The target was a bacterial GIY-YIG domain-containing protein, of which the sequence shown may be a single domain.

Target sequence: MTDRWYLYLVRTASGNLYTGITTDVERRFAEHQAGAPKGARSLRGKGPLTLVFQTTAGDRSRALKLEWQLKRWPKARKEALINGEFSLPDGA

Starting binder, an 87-residue helical minibinder: SEEEIFEELDALFEELEEEPVENAEQASDRAFDYVLEMADEDPELKRRLLRYMRRRFKDLVKDAEDPEKKKIYREAVKDVEELLAEQ

Co-folded model of the target and the binder:
């Protein structure tokens, strides 16, 4: 069973960005902060972590598509999204 | 449905197998993110998905030629086993 999904971005201490999707941003971010075994391995040891963006992503299928798209974006485009220079399209 | 979840996870592993070493850790993280979200409130499904992931990562360890990829996938197996032990 899937409910409403969210897309989020986490910034590492070095300034790198991690793209993720979840049904509960607060829980998932806490898991990343806690590290192993639920926190993403690419984020471990990269703290302090900052949650810098979140938005509704629709259903599971749309959220998966958005995640794939954003992971391929250059960092500057993700930074522009974080700064509000444009918005992601609502569900579809 | 559980069938759709396994099909999606299988597709993620197929894409993961094709990733170059520099993307392997991030691609592995995507599989974990998926399973942890899909099975968040269903312990029986979570255990089945984790067992499937363990098999797929063990196969990747066996098949990978790049030592750095092997290391990434071994660490993934370790994480899956830790999650299974928490069940």
């Amino acid at each position: 069973m899937t409910d409403r999904w969210y897309l989020y971005l986490v910034r590492t201490a070095s300034g790198n960005l991690y793209t993720g999707i979840t049904t509960d941003v607060e829980r998932r971010f806490a898991e990343h902060q806690a590290g192993a075994p639920k926190g993403a391995r690419s984020l471990r040891g990269k703290g302090p972590l900052t949650l810098v963006f979140q938005t509704t992503a629709g259903d599971r299928s749309r959220a998966l598509k958005l995640e794939w798209q954003l992971k391929r974006w250059p960092k500057a485009r993700k930074e522009a999204l974080i700064n509000g220079e444009f918005s992601l399209p609502d569900g579809a | 449905s559980e069938e759709e979840i396994f099909e999606e996870l299988d597709a993620l592993f197929e894409e993961l197998e094709e990733e170059p070493v520099e993307n392997a850790e991030q691609a592995s993280d995507r599989a974990f993110d998926y399973v942890l979200e899909m099975a968040d409130e269903d312990p029986e499904l979570k255990r089945r998905l984790l067992r499937y992931m363990r098999r797929r990562f063990k196969d990747l360890v066996k098949d990978a030629e790049d030592p750095e990829k092997k290391k990434i996938y071994r660490e993934a197996v370790k994480d899956v086993e830790e999650l299974l032990a928490e069940q």

The target site combined strand residues (Trp5, Tyr18, Thr22), a helical surface (Arg60, Leu64, Glu67, Trp68) and a basic stretch from Pro37 to Arg44. Binder helix 2 lay across it, flanked by helices 1 and 4. All structures and binding outcomes were computational predictions, and nothing was measured experimentally. Each variant was compared with the parent sequence, meaning the best design up to that point.

## Variant 1

Glu18→Ala, Glu25→Ile and Asp40→Val were together expected to strengthen binding. In binder helix 2, Ile25 packed against target Arg41 and Ser42, as the glutamate had. Position 18 stayed off the interface, and position 40 still only grazed target Arg27. These contacts did not explain the gain. All three mutations entered the parent sequence.

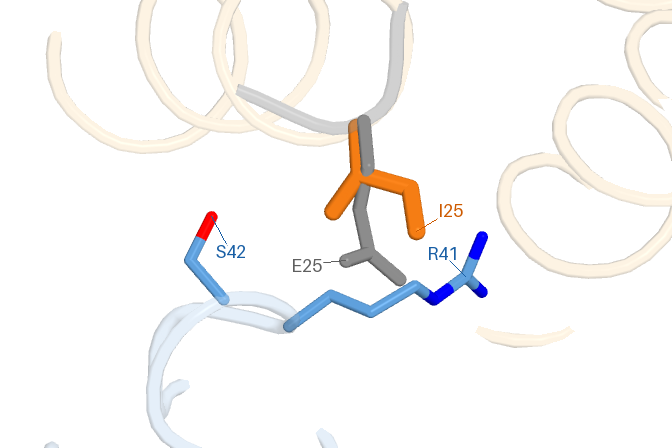
Glu25→Ile beside target Arg41 and Ser42, with the old side chain gray, the new one orange and target residues blue. Here and below, any dashes link polar atoms that lie close in one sampled model; the discussion ignores those that don't recur across predictions.

## Variant 2

As a result of Tyr34→His and Leu83→Met, much predicted affinity was lost. In the parent, Tyr34 of helix 2 rested on target Arg60 and Leu64, and Leu83 of helix 4 on target Pro37 and Lys38. The variant could not be placed reliably, so neither mutation could be singled out. The parent was retained.

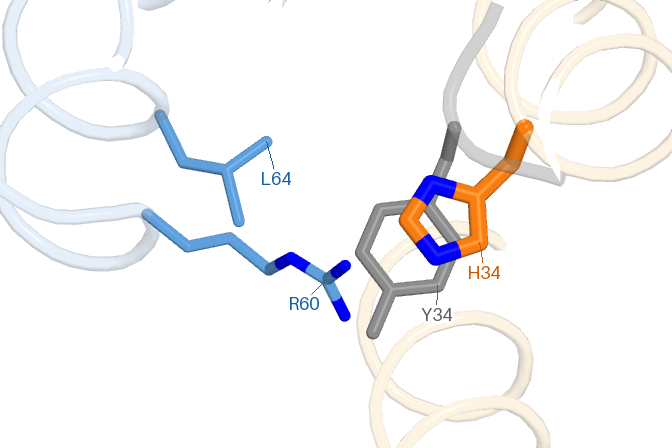
Tyr34→His with target Arg60 and Leu64.

## Variant 3

Glu8→Ala with Leu36→Ser: a worse predicted binder, not carried forward. Glu8, in helix 1, had formed a salt bridge with target Arg60 and packed on it and Leu64, whereas alanine made no stable contact. Ser36 gave up the leucine's packing on target Lys38, and binder Arg30 lost part of its hold. Both new side chains were probably too short to replace the old contacts.

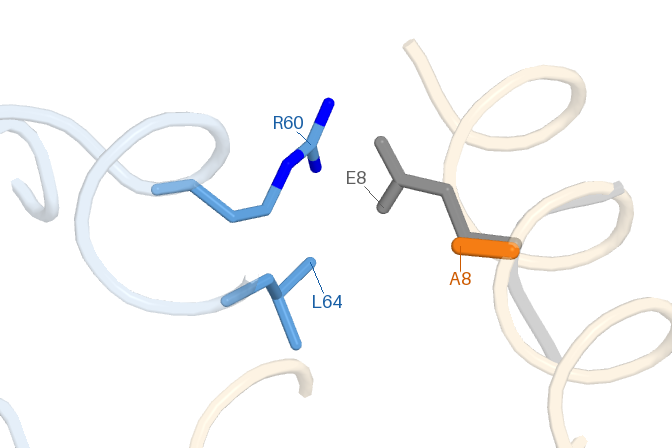
Glu8→Ala with target Arg60 and Leu64.

## Variant 4

Asp29→Ser, Glu37→Gly and Ile72→Val were computed against the parent, and the outcome was strongly negative for binding. Asp29 had hydrogen-bonded to target Ser42 and the backbone of Arg41 and Ser42. Glu37 had hydrogen-bonded to target Thr22 and Thr23 and paired with Arg27.

The binder adopted a different pose, with Ser29 near target Asp3, Trp5 and Arg60, Gly37 bonding through its backbone to Arg28, and Val72 lacking the earlier backbone bond to Arg41. Removing both helix 2 carboxylates plausibly unseated it. The parent was unchanged.

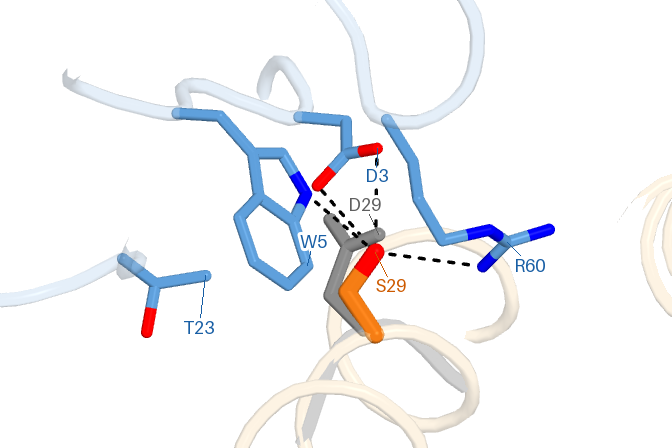
Asp29→Ser with target Asp3, Trp5, Thr23 and Arg60, the old binder laid onto the new pose.

## Variant 5

Asp29→Thr, Met38→Tyr and Asp79→Tyr seemed to hurt modelled binding severely and were discarded. No dependable pose emerged. The mutations removed the carboxylate at 29, put a rigid ring where Met38 had fitted against target Trp5 and Arg60, and took away the partner of target Arg44 at 79. Any of these could have contributed.

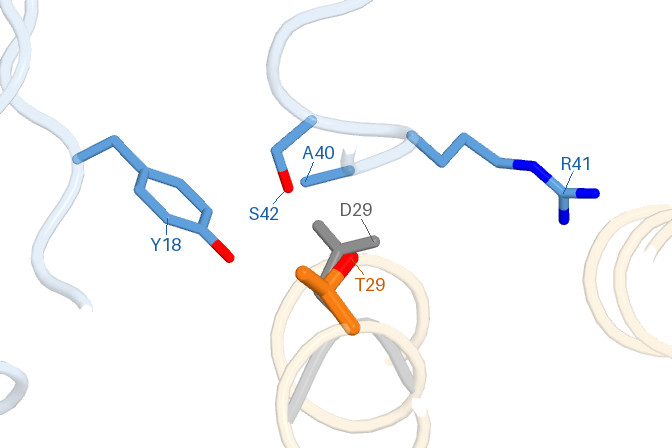
Asp29→Thr with target Tyr18, Ala40, Arg41 and Ser42, the variant laid onto the parent's pose.

## Variant 6

Ile72→Leu and Glu86→Arg, both in helix 4, were expected to weaken binding. Leu72 only brushed target Arg41, losing the backbone hydrogen bond made by Ile72. Arg86 packed on target Pro37, which the glutamate had scarcely reached, but brought positive charge toward a basic region. The lost bond or the charge may have outweighed that packing, and the parent stood.

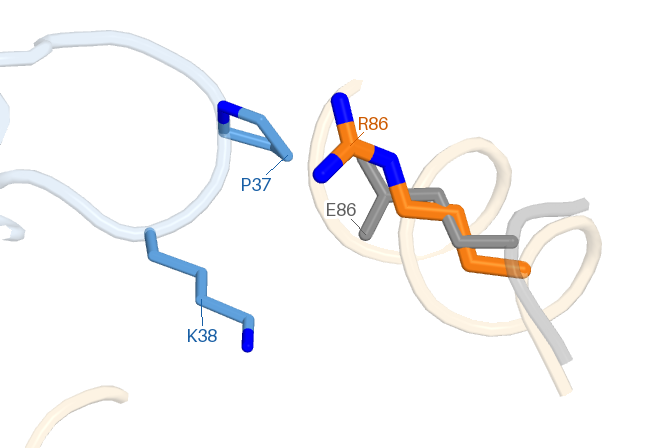
Glu86→Arg with target Pro37 and Lys38.

## Variant 7

With Ala31→Val and Ala76→Ser, predicted affinity was gained. Neither alanine had made a stable target contact, nor did Val31. The Ser76 hydroxyl, in helix 4, formed a hydrogen bond with target Arg41, while binder Glu75 stopped packing on that arginine but kept its salt bridge. The new bond was a plausible cause, although an indirect effect of Val31 was not excluded. Both mutations were carried forward.

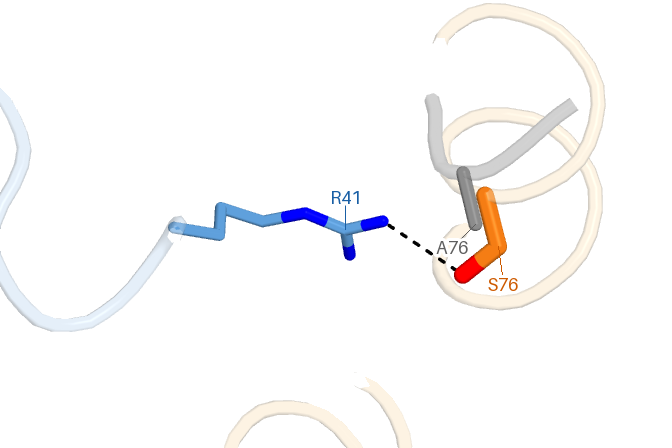
Ala76→Ser with target Arg41.

## Variant 8

Ile25→Glu, Asp33→Asn and Met38→Arg: a far worse binder by prediction. Glu25 still packed on target Arg41. Asp33 had hydrogen-bonded to target Tyr18 and formed a salt bridge with Arg28, whereas neutral Asn33 made only hydrogen bonds, to Arg28 and the Ile21 backbone. Arg38 left target Trp5 and sat against Arg60, which lost its salt bridge with binder Glu4. Charge loss and repulsion probably both contributed. The parent was kept.

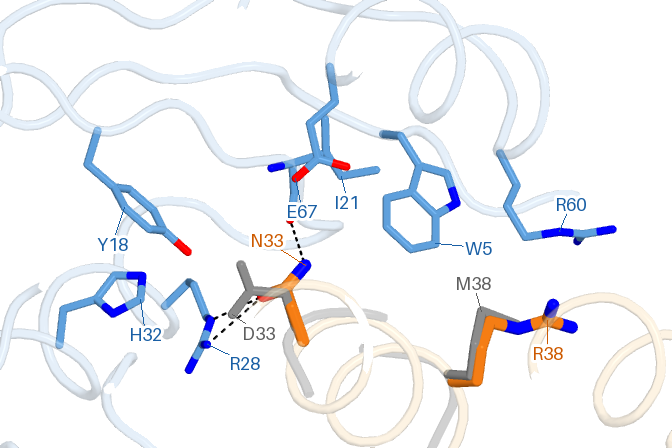
Asp33→Asn and Met38→Arg among target Trp5, Tyr18, Ile21, Arg28, His32, Arg60 and Glu67.

## Variant 9

Computed against the parent, Ile25→Lys with Tyr34→Phe was strongly negative for binding and was dropped. The complex had no reliable pose. A lysine where Ile25 had packed on target Arg41 might have been repelled. Phenylalanine preserved the ring that had covered target Arg60 and Leu64, but the effect of losing its hydroxyl was not isolated.

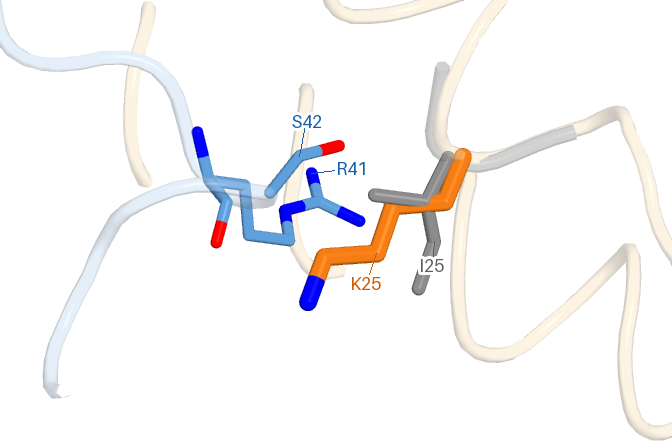
Ile25→Lys with target Arg41 and Ser42, the variant laid onto the parent's pose.

## Variant 10

Ile25→Arg and Gln26→Arg appeared to harm predicted binding greatly. Ile25 had packed on target Arg41 and Gln26 had lightly touched Ser42 and Lys71, but neither new arginine held a contact. The pose shifted, loosening binder Glu8 and Arg30. As in variant 9, added positive charge may have been unsuited to this basic surface. The parent remained.

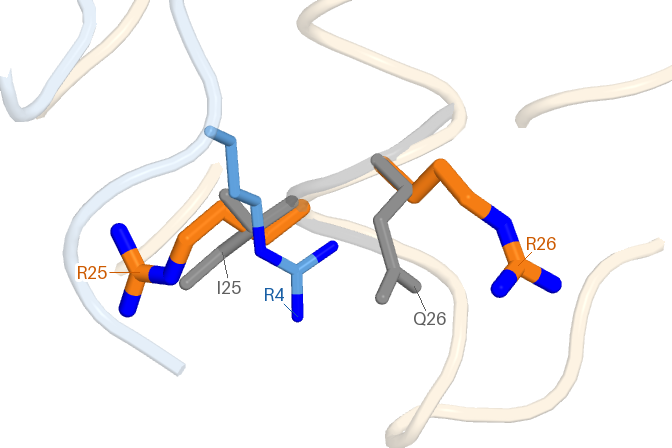
Ile25→Arg and Gln26→Arg with target Arg4, the old binder laid onto the new pose.

## Variant 11

Glu15→Arg, Asp33→Ser and Glu86→Leu were expected to weaken binding greatly and were not adopted. Ser33 lost the aspartate's bonds to target Tyr18 and Arg28. The binder shifted, so that Arg15 lost a faint contact with target Trp68, Leu86 moved from Pro37 to Trp68, and binder Glu4, Glu8 and Tyr34 lost contacts with Arg60. Together with variant 8, this suggested that Asp33 helped position the binder despite lying near target Glu67.

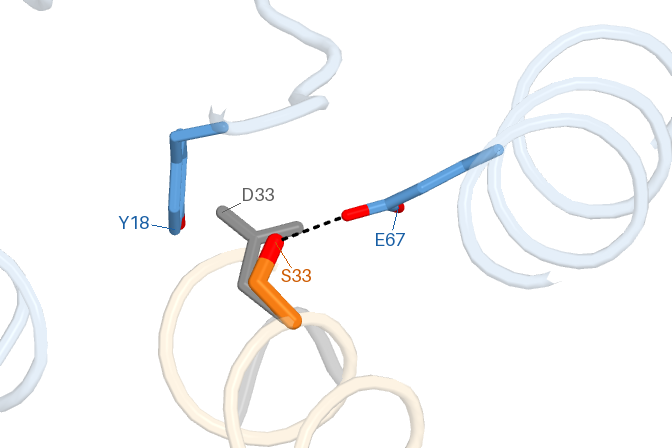
Asp33→Ser with target Tyr18 and Glu67, the old binder laid onto the new pose.

## Variant 12

Following Arg30→Phe and Asp79→Tyr, predicted affinity fell sharply. Phe30 packed on target Ile21, Leu64, Glu67 and Trp68, but lacked the arginine's salt bridge to Glu67 and hydrogen bond to the Leu64 backbone. Tyr79 exchanged salt bridges with target Arg41 and Arg44 for packing and hydrogen bonds. Binder Ser28 and Asp29 gained bonds to Arg41, while Ile25 and Leu36 lost their packing. Aromatic contacts apparently did not replace the original charge pairs, and the parent was retained.

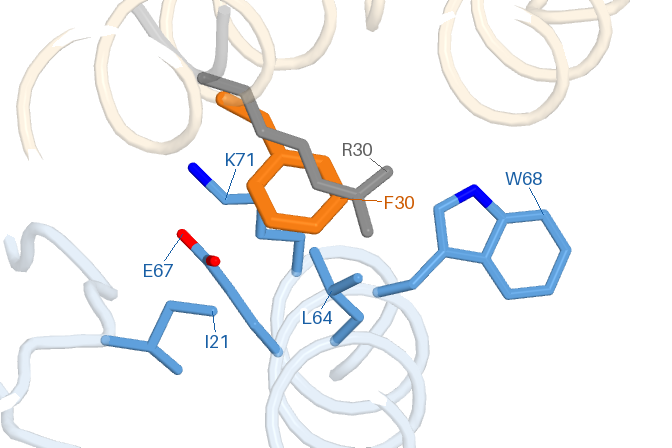
Arg30→Phe with target Ile21, Leu64, Glu67, Trp68 and Lys71.

## Variant 13

Glu8→Asp, Leu36→Glu and Glu86→Lys: essentially no change in predicted binding. Asp8 lost its packing but kept the salt bridge to target Arg60, unlike the alanine of variant 3. Glu36 still packed on target Lys38 and added Arg28, although it approached the like-charged Glu31. Lys86 kept contact with target Pro37. Preserving the main interactions probably made the set tolerable, but it did not replace the parent.

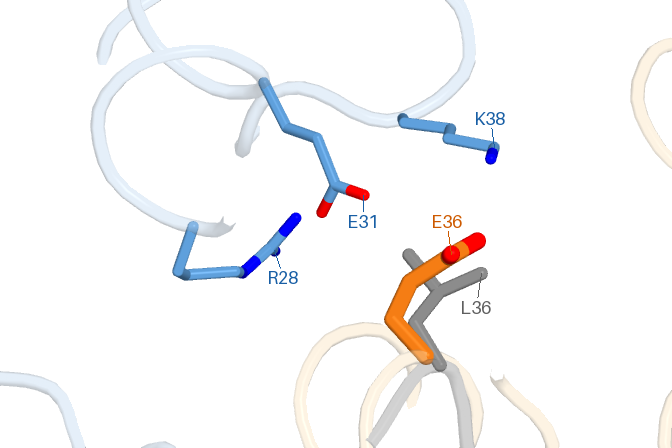
Leu36→Glu with target Arg28, Glu31 and Lys38.

## Variant 14

Asp29→Pro and Glu82→Phe gave a computed outcome that was strongly negative for binding, and both were discarded. No trustworthy pose was obtained. Proline could not reproduce the hydrogen bonds of Asp29 to target Arg41 and Ser42, and may also have distorted helix 2. The effect of replacing Glu82, which had packed on target Pro37, was unresolved.

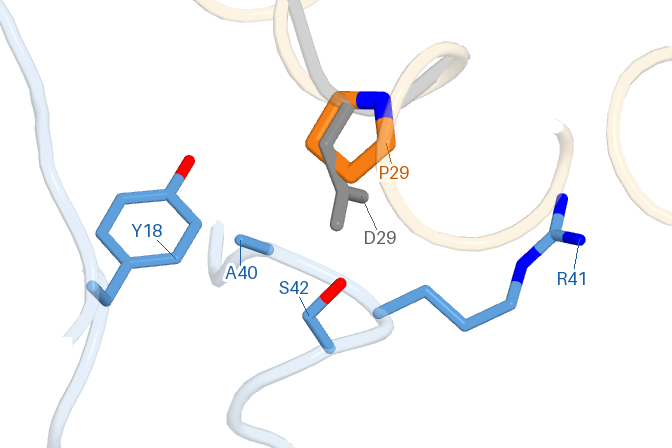
Asp29→Pro with target Tyr18, Ala40, Arg41 and Ser42, the variant laid onto the parent's pose.

## Variant 15

Glu8→Val with Glu37→Arg seemed to hurt modelled binding badly. Val8 made no stable contact, and binder Glu4 also lost its salt bridge to target Arg60. Arg37 still touched target Trp5 but abandoned Thr22, Thr23 and Arg27 to pair with Glu67, where binder Arg30 lost packing. The reversed charge probably broke one network and intruded on another. The parent was unchanged.

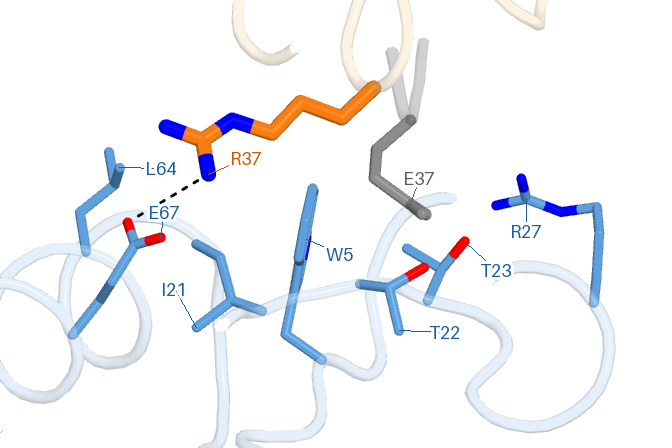
Glu37→Arg with target Trp5, Ile21, Thr22, Thr23, Arg27, Leu64 and Glu67.

## Variant 16

Glu37→Thr, Glu75→Leu and Asp79→Lys were expected to weaken binding severely and were rejected. The binder could not be positioned with confidence. Each mutation removed an acid paired with a target arginine: Arg27 for Glu37, Arg41 for Glu75, and both Arg41 and Arg44 for Asp79. Lost charge complementarity was the likely cause.

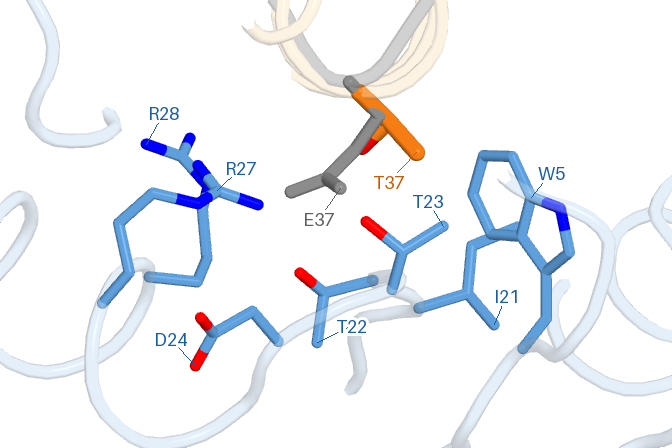
Glu37→Thr with target Trp5, Ile21, Thr22, Thr23, Asp24, Arg27 and Arg28, the variant laid onto the parent's pose.

## Variant 17

As a result of Asp42→Met and Tyr52→Glu, predicted affinity was gained. Neither position, in a binder loop and helix 3 respectively, held a target contact before or after. However, binder Glu41 now packed on target Thr2 and Thr23 and hydrogen-bonded to Thr23, and binder Lys46 no longer lay near the like-charged target Lys38. The benefit was therefore probably indirect. Both mutations joined the parent sequence.

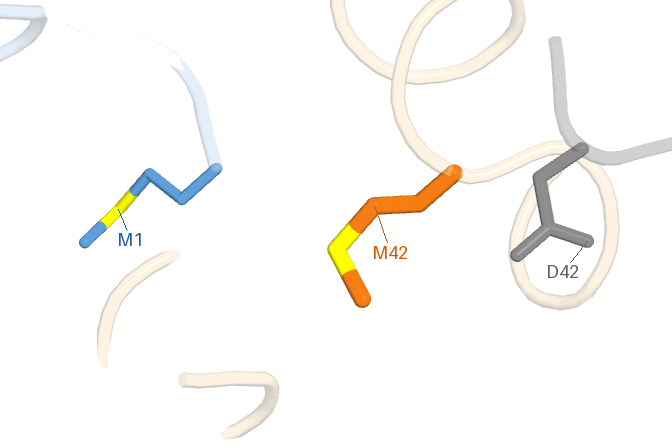
Asp42→Met with target Met1.

## Variant 18

Ser28→Ala with Tyr34→Ala: a worse predicted binder, not retained. Ala28 lost a marginal contact with target Arg41, and Ala34 lost the ring's packing on target Arg60 and Leu64. Binder Glu8 and Arg30 also packed less, and Lys46 returned toward target Lys38. Losing the ring probably loosened this region. The decline was milder than in variants 2 and 9, suggesting that their accompanying mutations mattered too.

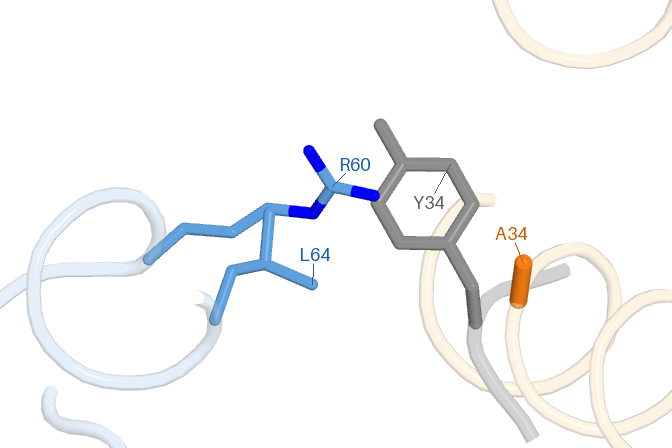
Tyr34→Ala with target Arg60 and Leu64.

## Final design and target requirements

The best design was variant 17, which carried Glu18→Ala, Glu25→Ile, Ala31→Val, Asp40→Val, Asp42→Met, Tyr52→Glu and Ala76→Ser. It was predicted to bind far better than the starting design, with a confidently modelled interface.

Final sequence: SEEEIFEELDALFEELEAEPVENAIQASDRVFDYVLEMAVEMPELKRRLLREMRRRFKDLVKDAEDPEKKKIYRESVKDVEELLAEQ

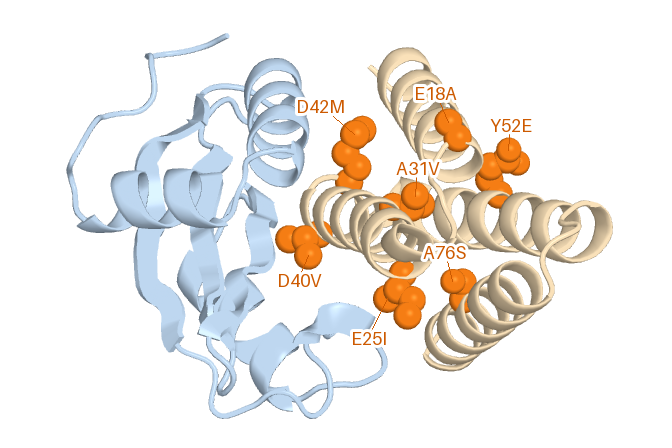
The final complex, with the target pale blue, the binder pale orange and side chains that differ from the start as orange spheres.

The predictions favored a binder that met this arginine-rich site with well-placed acids, although no mutation was tested alone. Helix 2 carried the core, with Asp29 bonding to target Arg41 and Ser42, Asp33 to Tyr18 and Arg28, and Glu37 to Thr22, Thr23 and Arg27. Binder Arg30 supplied the opposite charge for target Glu67. Packing came from binder Ile25 on target Arg41, Tyr34 on Arg60 and Leu64, and Met38 on Trp5 and Arg60.

On the flanks, the models favored acids at binder positions 4 and 8 for target Arg60, and Glu75, Asp79 and the small polar Ser76 for target Arg41 and Arg44. Binder positions 36 and 86 showed some tolerance, and positions outside the interface offered possible indirect gains. The predictions argued against positive charge at binder positions 25, 37, 38 and 79, replacement of the core acids or Tyr34, and exchange of salt bridges for aromatic bulk.